Our target is a four-helix bundle protein from the bacterial family Planctomycetaceae, possibly one domain of a longer chain. Here is its sequence: MAVGDHRDLMVWKKSIDIAKACYQITEAFPRNEQFGLTSQIRRASISVSANISEGKAYGQSRSMLHFLQIAIGSLAELDTHWEIALQLGYISESDCRNMQANLDEVSRMLIAFRQTIASSLI

A word of caution: the structures are models, the effects on binding are computed from them, and no experiment has tested either.

The site is a patch of helix surface plus a short loop. The loop offers Phe35 and Gly36. Around it sit the positively charged Arg31, Arg42 and Arg43, the polar Asn32, Gln34, Ser39 and Gln40, and a small patch at Ile46 and Ser47.

The binder is a 68-residue, three-helix miniprotein, and this is the first parent: SDEEWIEIGKKDIGMLRDEAKTDEEKKLVAEMEKKLAEYKKSKSKKEKAKLDKEMGAANEKLQVLQAQ

The predicted pose of the binder on its target:
């Protein structure tokens, strides 16, 4: 097993945990956000884990680098959505910062993982 | 209010329409738009609850498709 296989599983599991939290917290959002911010947060959270899984299916390849880059982008989008949710009063400061810290952790793991794979392809 | 939810929903679903790329996504958005229009016209709480549930289901499918 390559070193990246263990890292793949860990980061994927963390992305699933983030998606669960996103669904749970947005249950409390106002009904008016049903098709707006609630949907946007949930879609972006699913996109992180879906793109990690899609990248893993290709193995260590340029396609994997591409899908990992998309996952990183979805985390950045999600970070912005949570900042908006904070400014609108839908989430507490402490809960928002905790979510954003979890997003940052996964983002840093994916960036490092992507660099490792890119180096192995040279 | 219901009226506020309808008007905000129209705007948000319109944005989803602008973002829809596949025929399946476009069909789901069109379904949501139609059901919201039916919701606005309905005088029945039971019918409104059914339409709301159906719009939610269509939106869930759309979210999954757009996440991939």
């Amino acid at each position: 097993m390559a070193v990246g296989d263990h890292r793949d599983l860990m980061v994927w599991k963390k992305s699933i945990d983030i998606a669960k939290a996103c669904y749970q917290i947005t249950e409390a959002f106002p009904r008016n956000e049903q098709f707006g911010l609630t949907s946007q947060i949930r879609r972006a959270s699913i996109s992180v884990s879906a793109n990690i899984s899609e990248g893993k299916a290709y193995g260590q390849s340029r396609s994997m680098l591409h899908f990992l880059q998309i996952a990183i982008g979805s985390l950045a989008e999600l970070d912005t959505h949570w900042e908006i949710a904070l400014q609108l009063g839908y989430i507490s400061e402490s809960d928002c910062r905790n979510m954003q810290a979890n997003l940052d952790e996964v983002s840093r793991m994916l960036i490092a993982f992507r660099q490792t794979i890119a180096s192995s392809l040279i | 209010s219901d009226e506020e939810w309808i008007e905000i929903g129209k705007k948000d679903i319109g944005m989803l329409r602008d973002e829809a790329k596949t025929d399946e996504e476009k069909k789901l958005v069109a379904e949501m738009e139609k059901k919201l229009a039916e919701y606005k016209k309905s005088k029945s709480k039971k019918e409104k609850a059914k339409l709301d549930k159906e719009m939610g289901a269509a939106n869930e499918k759309l979210q999954v498709l757009q996440a991939q």

In its model, helix 1 brings Asp2, Trp5, Ile8, Asp12 and Ile13 to the target, helix 2 brings Met32 and Tyr39, and helix 3 runs from Asp52 to Ala67 along the other side of the site.

Trial 1 makes one mutation, Met15→Pro, in the middle of helix 1. Met15 has no lasting contact with the target. For Met15→Pro, predicted binding to the target is much lower, so the parent stays. The model no longer settles on a way to dock. Proline disrupts helices, so the likely damage is to the binder's own fold.

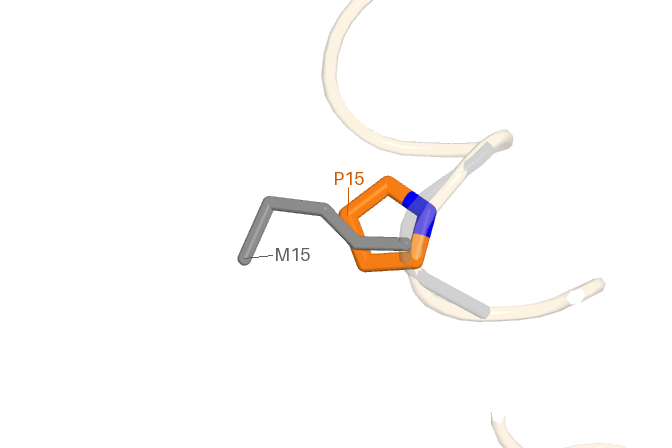
Met15→Pro on the binder, old side chain gray and new one orange, with no target residue near enough to be drawn. The close-ups each come from a single predicted structure, whose polar contacts are dashed; the text counts only contacts that most of the models share.

Trial 2 combines Trp5→Lys, Val64→Lys and Ala67→Asp. The parent's Trp5 lies against the target's Arg31 and Phe35 and hydrogen-bonds to Gln34. Val64 touches nothing steadily, and Ala67 nestles against Ile46 and Ser47. The triple variant is predicted to bind the target much worse, and the parent stays. Its docking is unresolved. Lys5 would put a positive charge near Arg31, a plausible problem, but the three changes can't be separated.

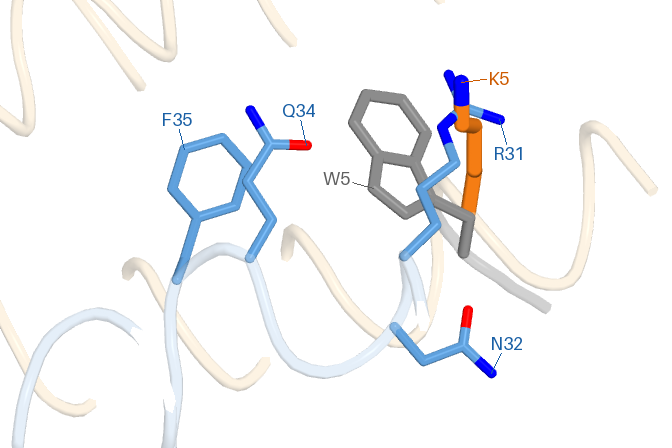
Trp5→Lys, laid onto the parent's pose, near the target's Arg31, Asn32, Gln34 and Phe35.

Trial 3 returns to position 67 alone, with Ala67→Met. The small alanine sits against the target's Ile46 and Ser47. Binder with Ala67→Met: by prediction, a far weaker hit than the parent, which is kept. No dependable docked arrangement emerges. Methionine is nonpolar too, so size is the likelier trouble: the longer side chain may not fit.

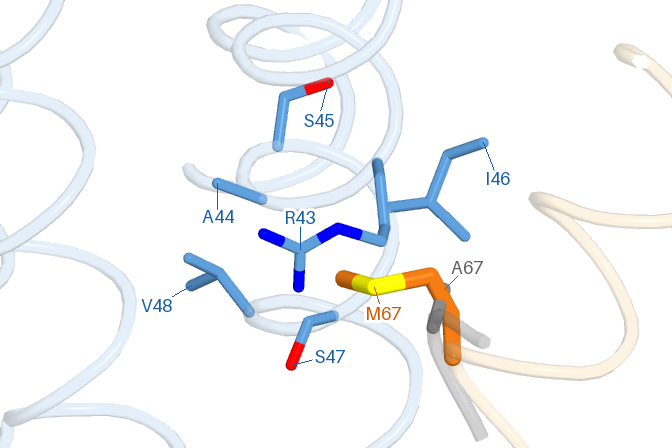
Ala67→Met, laid onto the parent's pose, beside the target's Arg43, Ile46 and Ser47 and their neighbors.

Trial 4 is Glu60→Arg, on helix 3. Glu60 only grazes the target's Tyr23. The predicted affinity of the Glu60→Arg variant, set against the parent, comes out far behind, and the parent remains. The model loses its grip on the docked position. This swaps a negative charge for a positive one facing a site rich in arginine, so repulsion is a reasonable suspect.

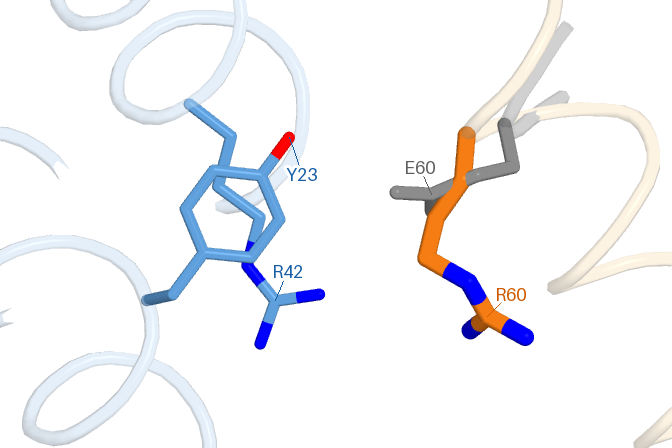
Glu60→Arg near the target's Tyr23 and Arg42.

Trial 5 carries Trp5→His, Asn59→Ala and Glu60→Gln. We know Trp5's contacts with Arg31, Phe35 and Gln34. Asn59 rests on Phe35 and hydrogen-bonds to Ser39, while Glu60 merely brushes Tyr23. Carrying these three, the binder is predicted to bind far worse than the parent, which stays in place. Again there is no reliable pose. Histidine is smaller than tryptophan, and alanine can't make asparagine's side-chain hydrogen bond; either loss could contribute.

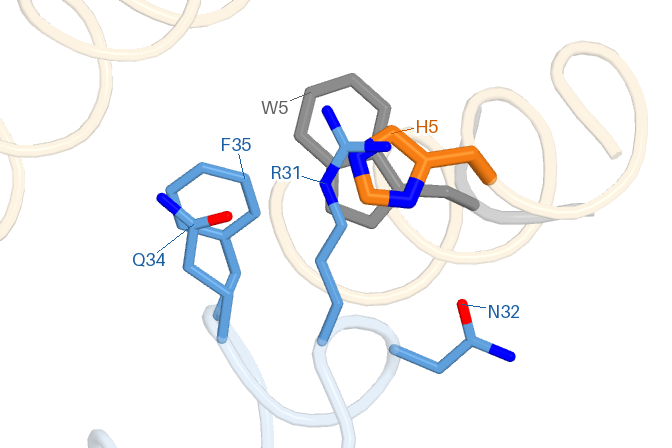
Trp5→His, laid onto the parent's pose, near the target's Arg31, Asn32, Gln34 and Phe35.

Trial 6 pairs Trp5→His with Ile8→Gln and Gln63→Asn. Ile8 sits against the target's Asn32, and Gln63 against Ser39. Flagging this triple: predicted to be much looser than the parent, so nothing carries forward. The docking is lost once more. Shrinking the aromatic surface at position 5 may matter, though the other two mutations share the blame.

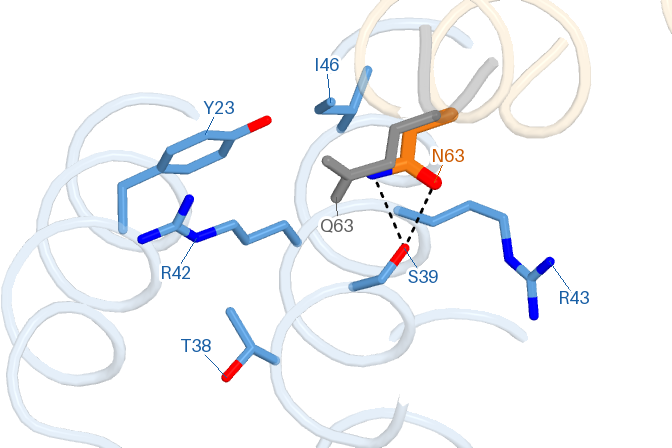
Gln63→Asn near the target's Ser39, Arg42 and Arg43, with Tyr23, Thr38 and Ile46 around them.

Trial 7 has Trp5→Arg, Asp12→Phe and Asn59→His. Asp12 lies along the target's Phe35 and Gly36; Trp5 and Asn59 make the contacts already described. For this combination, predicted binding to the target is much lower, and the parent holds. The model finds no trustworthy placement. Arg5 would face the target's Arg31, like charge against like, but that is only one of three possible causes.

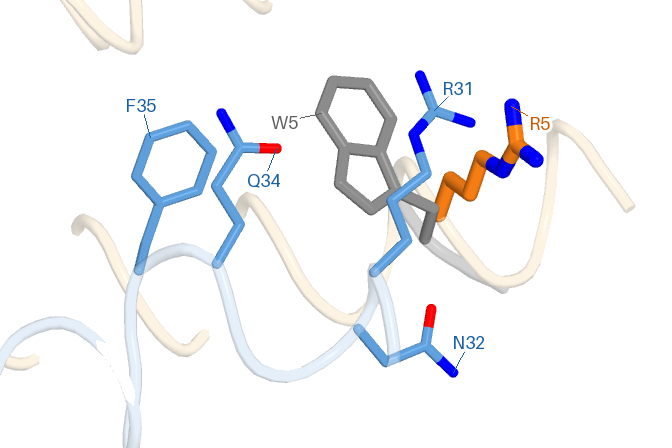
Trp5→Arg, laid onto the parent's pose, near the target's Arg31, Asn32, Gln34 and Phe35.

Trial 8 takes Trp5→Tyr, Gly9→Ala and Tyr39→Leu. Gly9 is just within reach of Phe35, and Tyr39 hydrogen-bonds to Arg31. The triple variant is predicted to bind the target much worse, leaving the parent unchanged. This time the docked pose survives, so we can read it. Tyr5 keeps Arg31 and the Gln34 hydrogen bond but loses Phe35. Ala9 now rests on Phe35, Leu39 touches nothing steadily, and Glu4 drops its hydrogen bond to Asn32. Leucine has no polar group to replace tyrosine's hydrogen bond, which may be part of the cost.

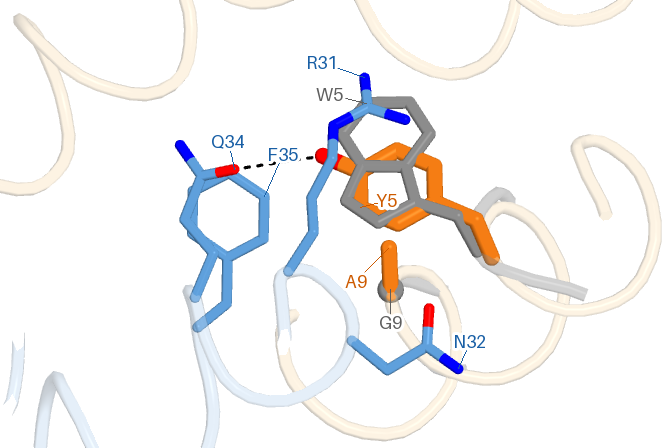
Trp5→Tyr and Gly9→Ala near the target's Arg31, Asn32, Gln34 and Phe35.

Trial 9 brings Leu16→Trp, Asn59→Ser and Gln63→Tyr. Leu16 makes slight contact with Phe35, Asn59 holds Phe35 and Ser39, and Gln63 lies on Ser39. Binder with these three: a far weaker hit than the parent, by prediction, and the parent stands. No pose can be trusted. Two of the mutations add large aromatic rings, so crowding is possible, but unproven.

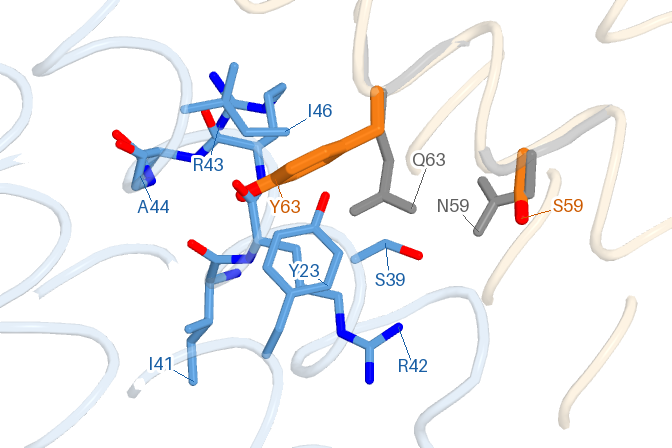
Gln63→Tyr and Asn59→Ser, laid onto the parent's pose, near the target's Ser39, Arg42, Arg43 and Ile46.

Trial 10 is a single mutation, Gly9→Ser, where glycine only skims the target's Phe35. The predicted affinity of the Gly9→Ser variant, set against the parent, comes out ahead, and it becomes the new parent. Ser9 now sits properly against Phe35. A small side chain where there was none probably fills some space beside the ring.

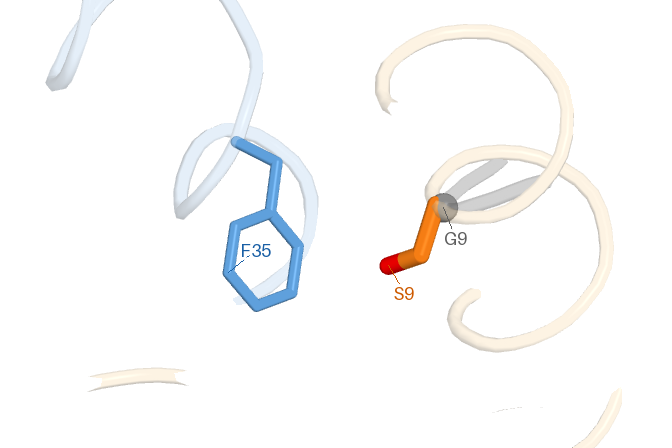
Gly9→Ser beside the target's Phe35.

Trial 11 adds Asp2→Glu, Leu16→Glu and Tyr39→Asp to that parent. Asp2 forms a salt bridge with Arg31, Leu16 grazes Phe35, and Tyr39 hydrogen-bonds to Arg31. Carrying these mutations, the binder is predicted to bind worse than the parent, which we keep. Glu2 retains its salt bridge, Glu16 gains one with Arg43, and Gln66 gains a hydrogen bond to Arg43. But Asp39 makes no steady contact, and Asp52 loses a hydrogen bond to Gln34. Perhaps the new charge pairs don't repay those losses.

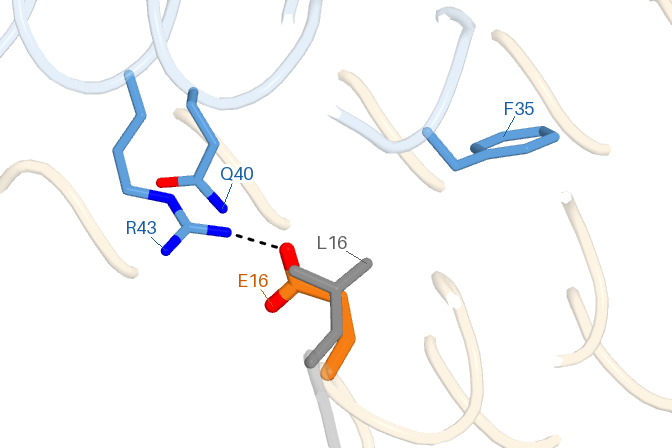
Leu16→Glu near the target's Phe35, Gln40 and Arg43.

Trial 12 has Ile13→Val, Gln63→Leu and Ala67→Leu. Ile13 lies on Phe35, Gln63 on Ser39, and Ala67 on Ile46 and Ser47. Flagging this triple: predicted to be looser than the parent, so the parent stays. Val13 and Leu67 keep their partners, while Leu63 moves from Ser39 to Arg43. These contacts don't explain the drop, though extra bulk at position 67 may be a strain.

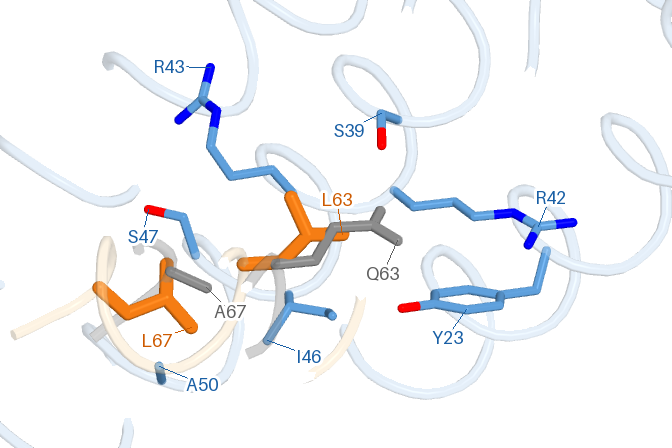
Ala67→Leu and Gln63→Leu near the target's Ser39, Arg43, Ile46 and Ser47.

Trial 13 combines Glu38→Gln, Glu60→Asp and Gln63→Val. Neither glutamate has a steady contact in this parent; Gln63 lies against Ser39. For this combination, predicted binding to the target is higher, and all three mutations carry forward. Val63 now rests on Arg42 and Arg43, and Ala67 also reaches Arg43. Compact, nonpolar valine may suit the nonpolar stretches of those arginine side chains, but no trial isolates it.

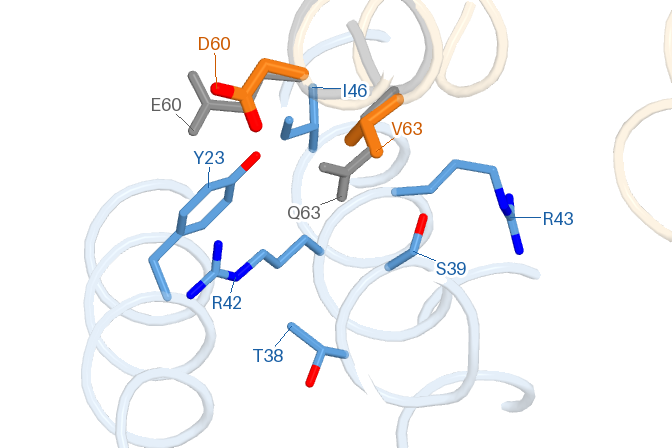
Gln63→Val and Glu60→Asp near the target's Ser39, Arg42 and Arg43.

Trial 14 puts Glu4→Leu, Glu19→Lys and Ala67→Leu on the new parent. Glu4 lightly touches Asn32, and Glu19 lightly touches Gln40. Ala67 sits among Arg43, Ile46 and Ser47, and its backbone hydrogen-bonds to Ser47. The triple variant is predicted to bind the target much worse, and the parent remains. Docking is no longer defined. Leucine's size at 67 is again a suspect, alongside the loss of two negative charges.

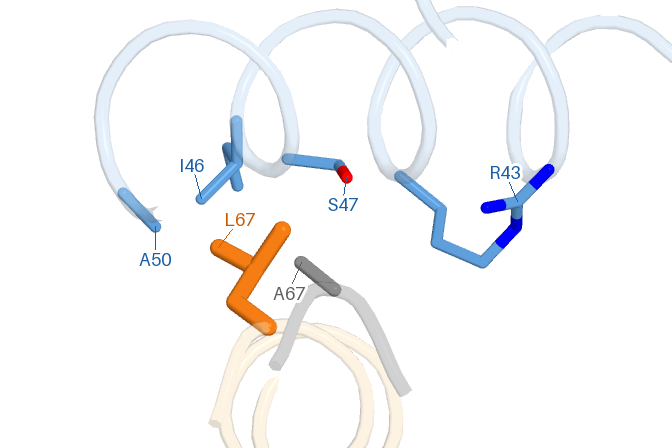
Ala67→Leu, laid onto the parent's pose, near the target's Arg43, Ile46, Ser47 and Ala50.

Trial 15 makes Asp2→Gln, Ser9→Asn and Met55→Phe. Asp2 holds its salt bridge to Arg31, Ser9 rests on Phe35, and Met55 just meets Phe35. Binder with these three: predicted to be a far weaker hit than the parent, which is retained. The pose falls apart in the model. Glutamine is uncharged and can't form the salt bridge, one likely cost among three changes.

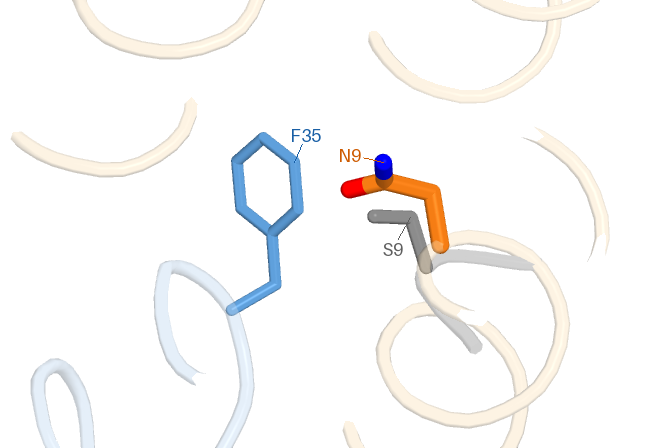
Ser9→Asn, laid onto the parent's pose, beside the target's Phe35.

Trial 16 is Asp52→Asn alone. Asp52 makes a salt bridge with Arg31. The predicted affinity of the Asp52→Asn variant, set against the parent, comes out about even, so the parent is kept. Asn52 gives up the salt bridge but hydrogen-bonds to Gln34, which may roughly compensate.

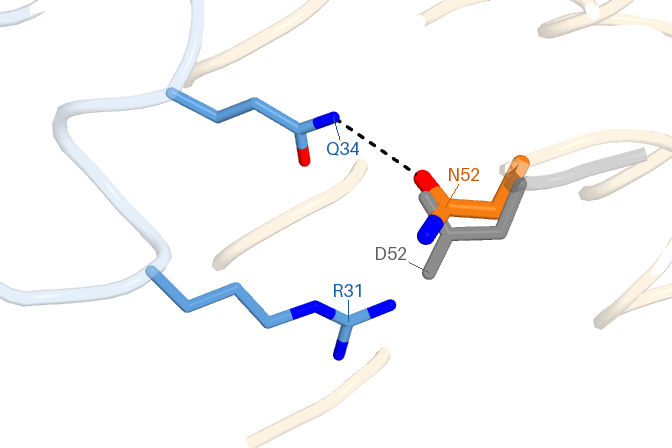
Asp52→Asn near the target's Arg31 and Gln34.

Trial 17 carries Ser9→Gly, Met32→Leu and Tyr39→Phe. Ser9 and Met32 both lie on Phe35, and Tyr39 hydrogen-bonds to Arg31. Carrying them, the binder is predicted to bind about like the parent, which stays. Gly9 and Phe39 keep only faint contact, Leu32 still covers Phe35, and Asn59 gains a hydrogen bond to the backbone of Gln34. That gain may offset the losses.

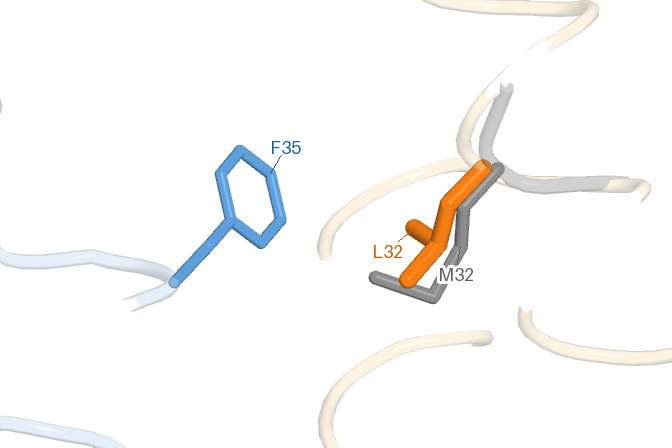
Met32→Leu beside the target's Phe35.

So the overall best is the parent from trial 13, carrying Gly9→Ser, Glu38→Gln, Glu60→Asp and Gln63→Val, and predicted to bind far better than the starting design: SDEEWIEISKKDIGMLRDEAKTDEEKKLVAEMEKKLAQYKKSKSKKEKAKLDKEMGAANDKLVVLQAQ

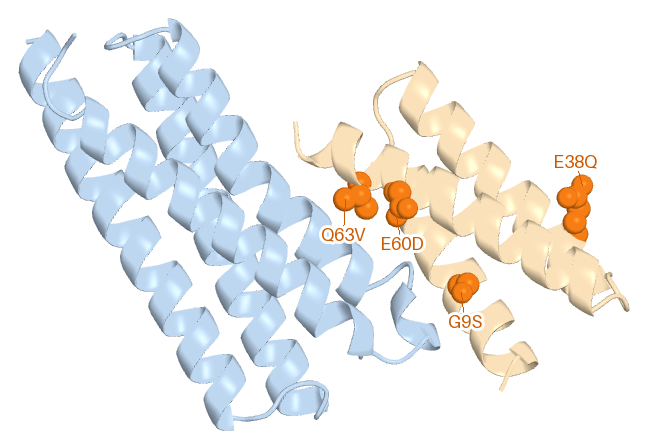
The whole final complex, target pale blue and binder pale orange, with the side chains that differ from the start as orange spheres.

What does this target want from a binder? The predictions favor surrounding Phe35 with well-fitted side chains: Ile13, a medium nonpolar residue at 32, where methionine and leucine both appear in good designs, and something small at 9. Serine beats glycine there when tested alone, though glycine returns without penalty in company. They favor tryptophan at 5, touching Arg31 and Gln34; every replacement fares much worse, but always alongside other mutations. Asn59 looks worth keeping on the same terms.

For Arg31, they favor a negative charge at position 2, while position 52 tolerates asparagine. Near Arg42 and Arg43, valine at 63 appears in the best design, whereas asparagine, tyrosine and leucine appear only in losing combinations. At 67, keep alanine: methionine alone is very costly, and leucine loses in both its combinations. Finally, avoid a positive charge at 60, and avoid proline inside helix 1.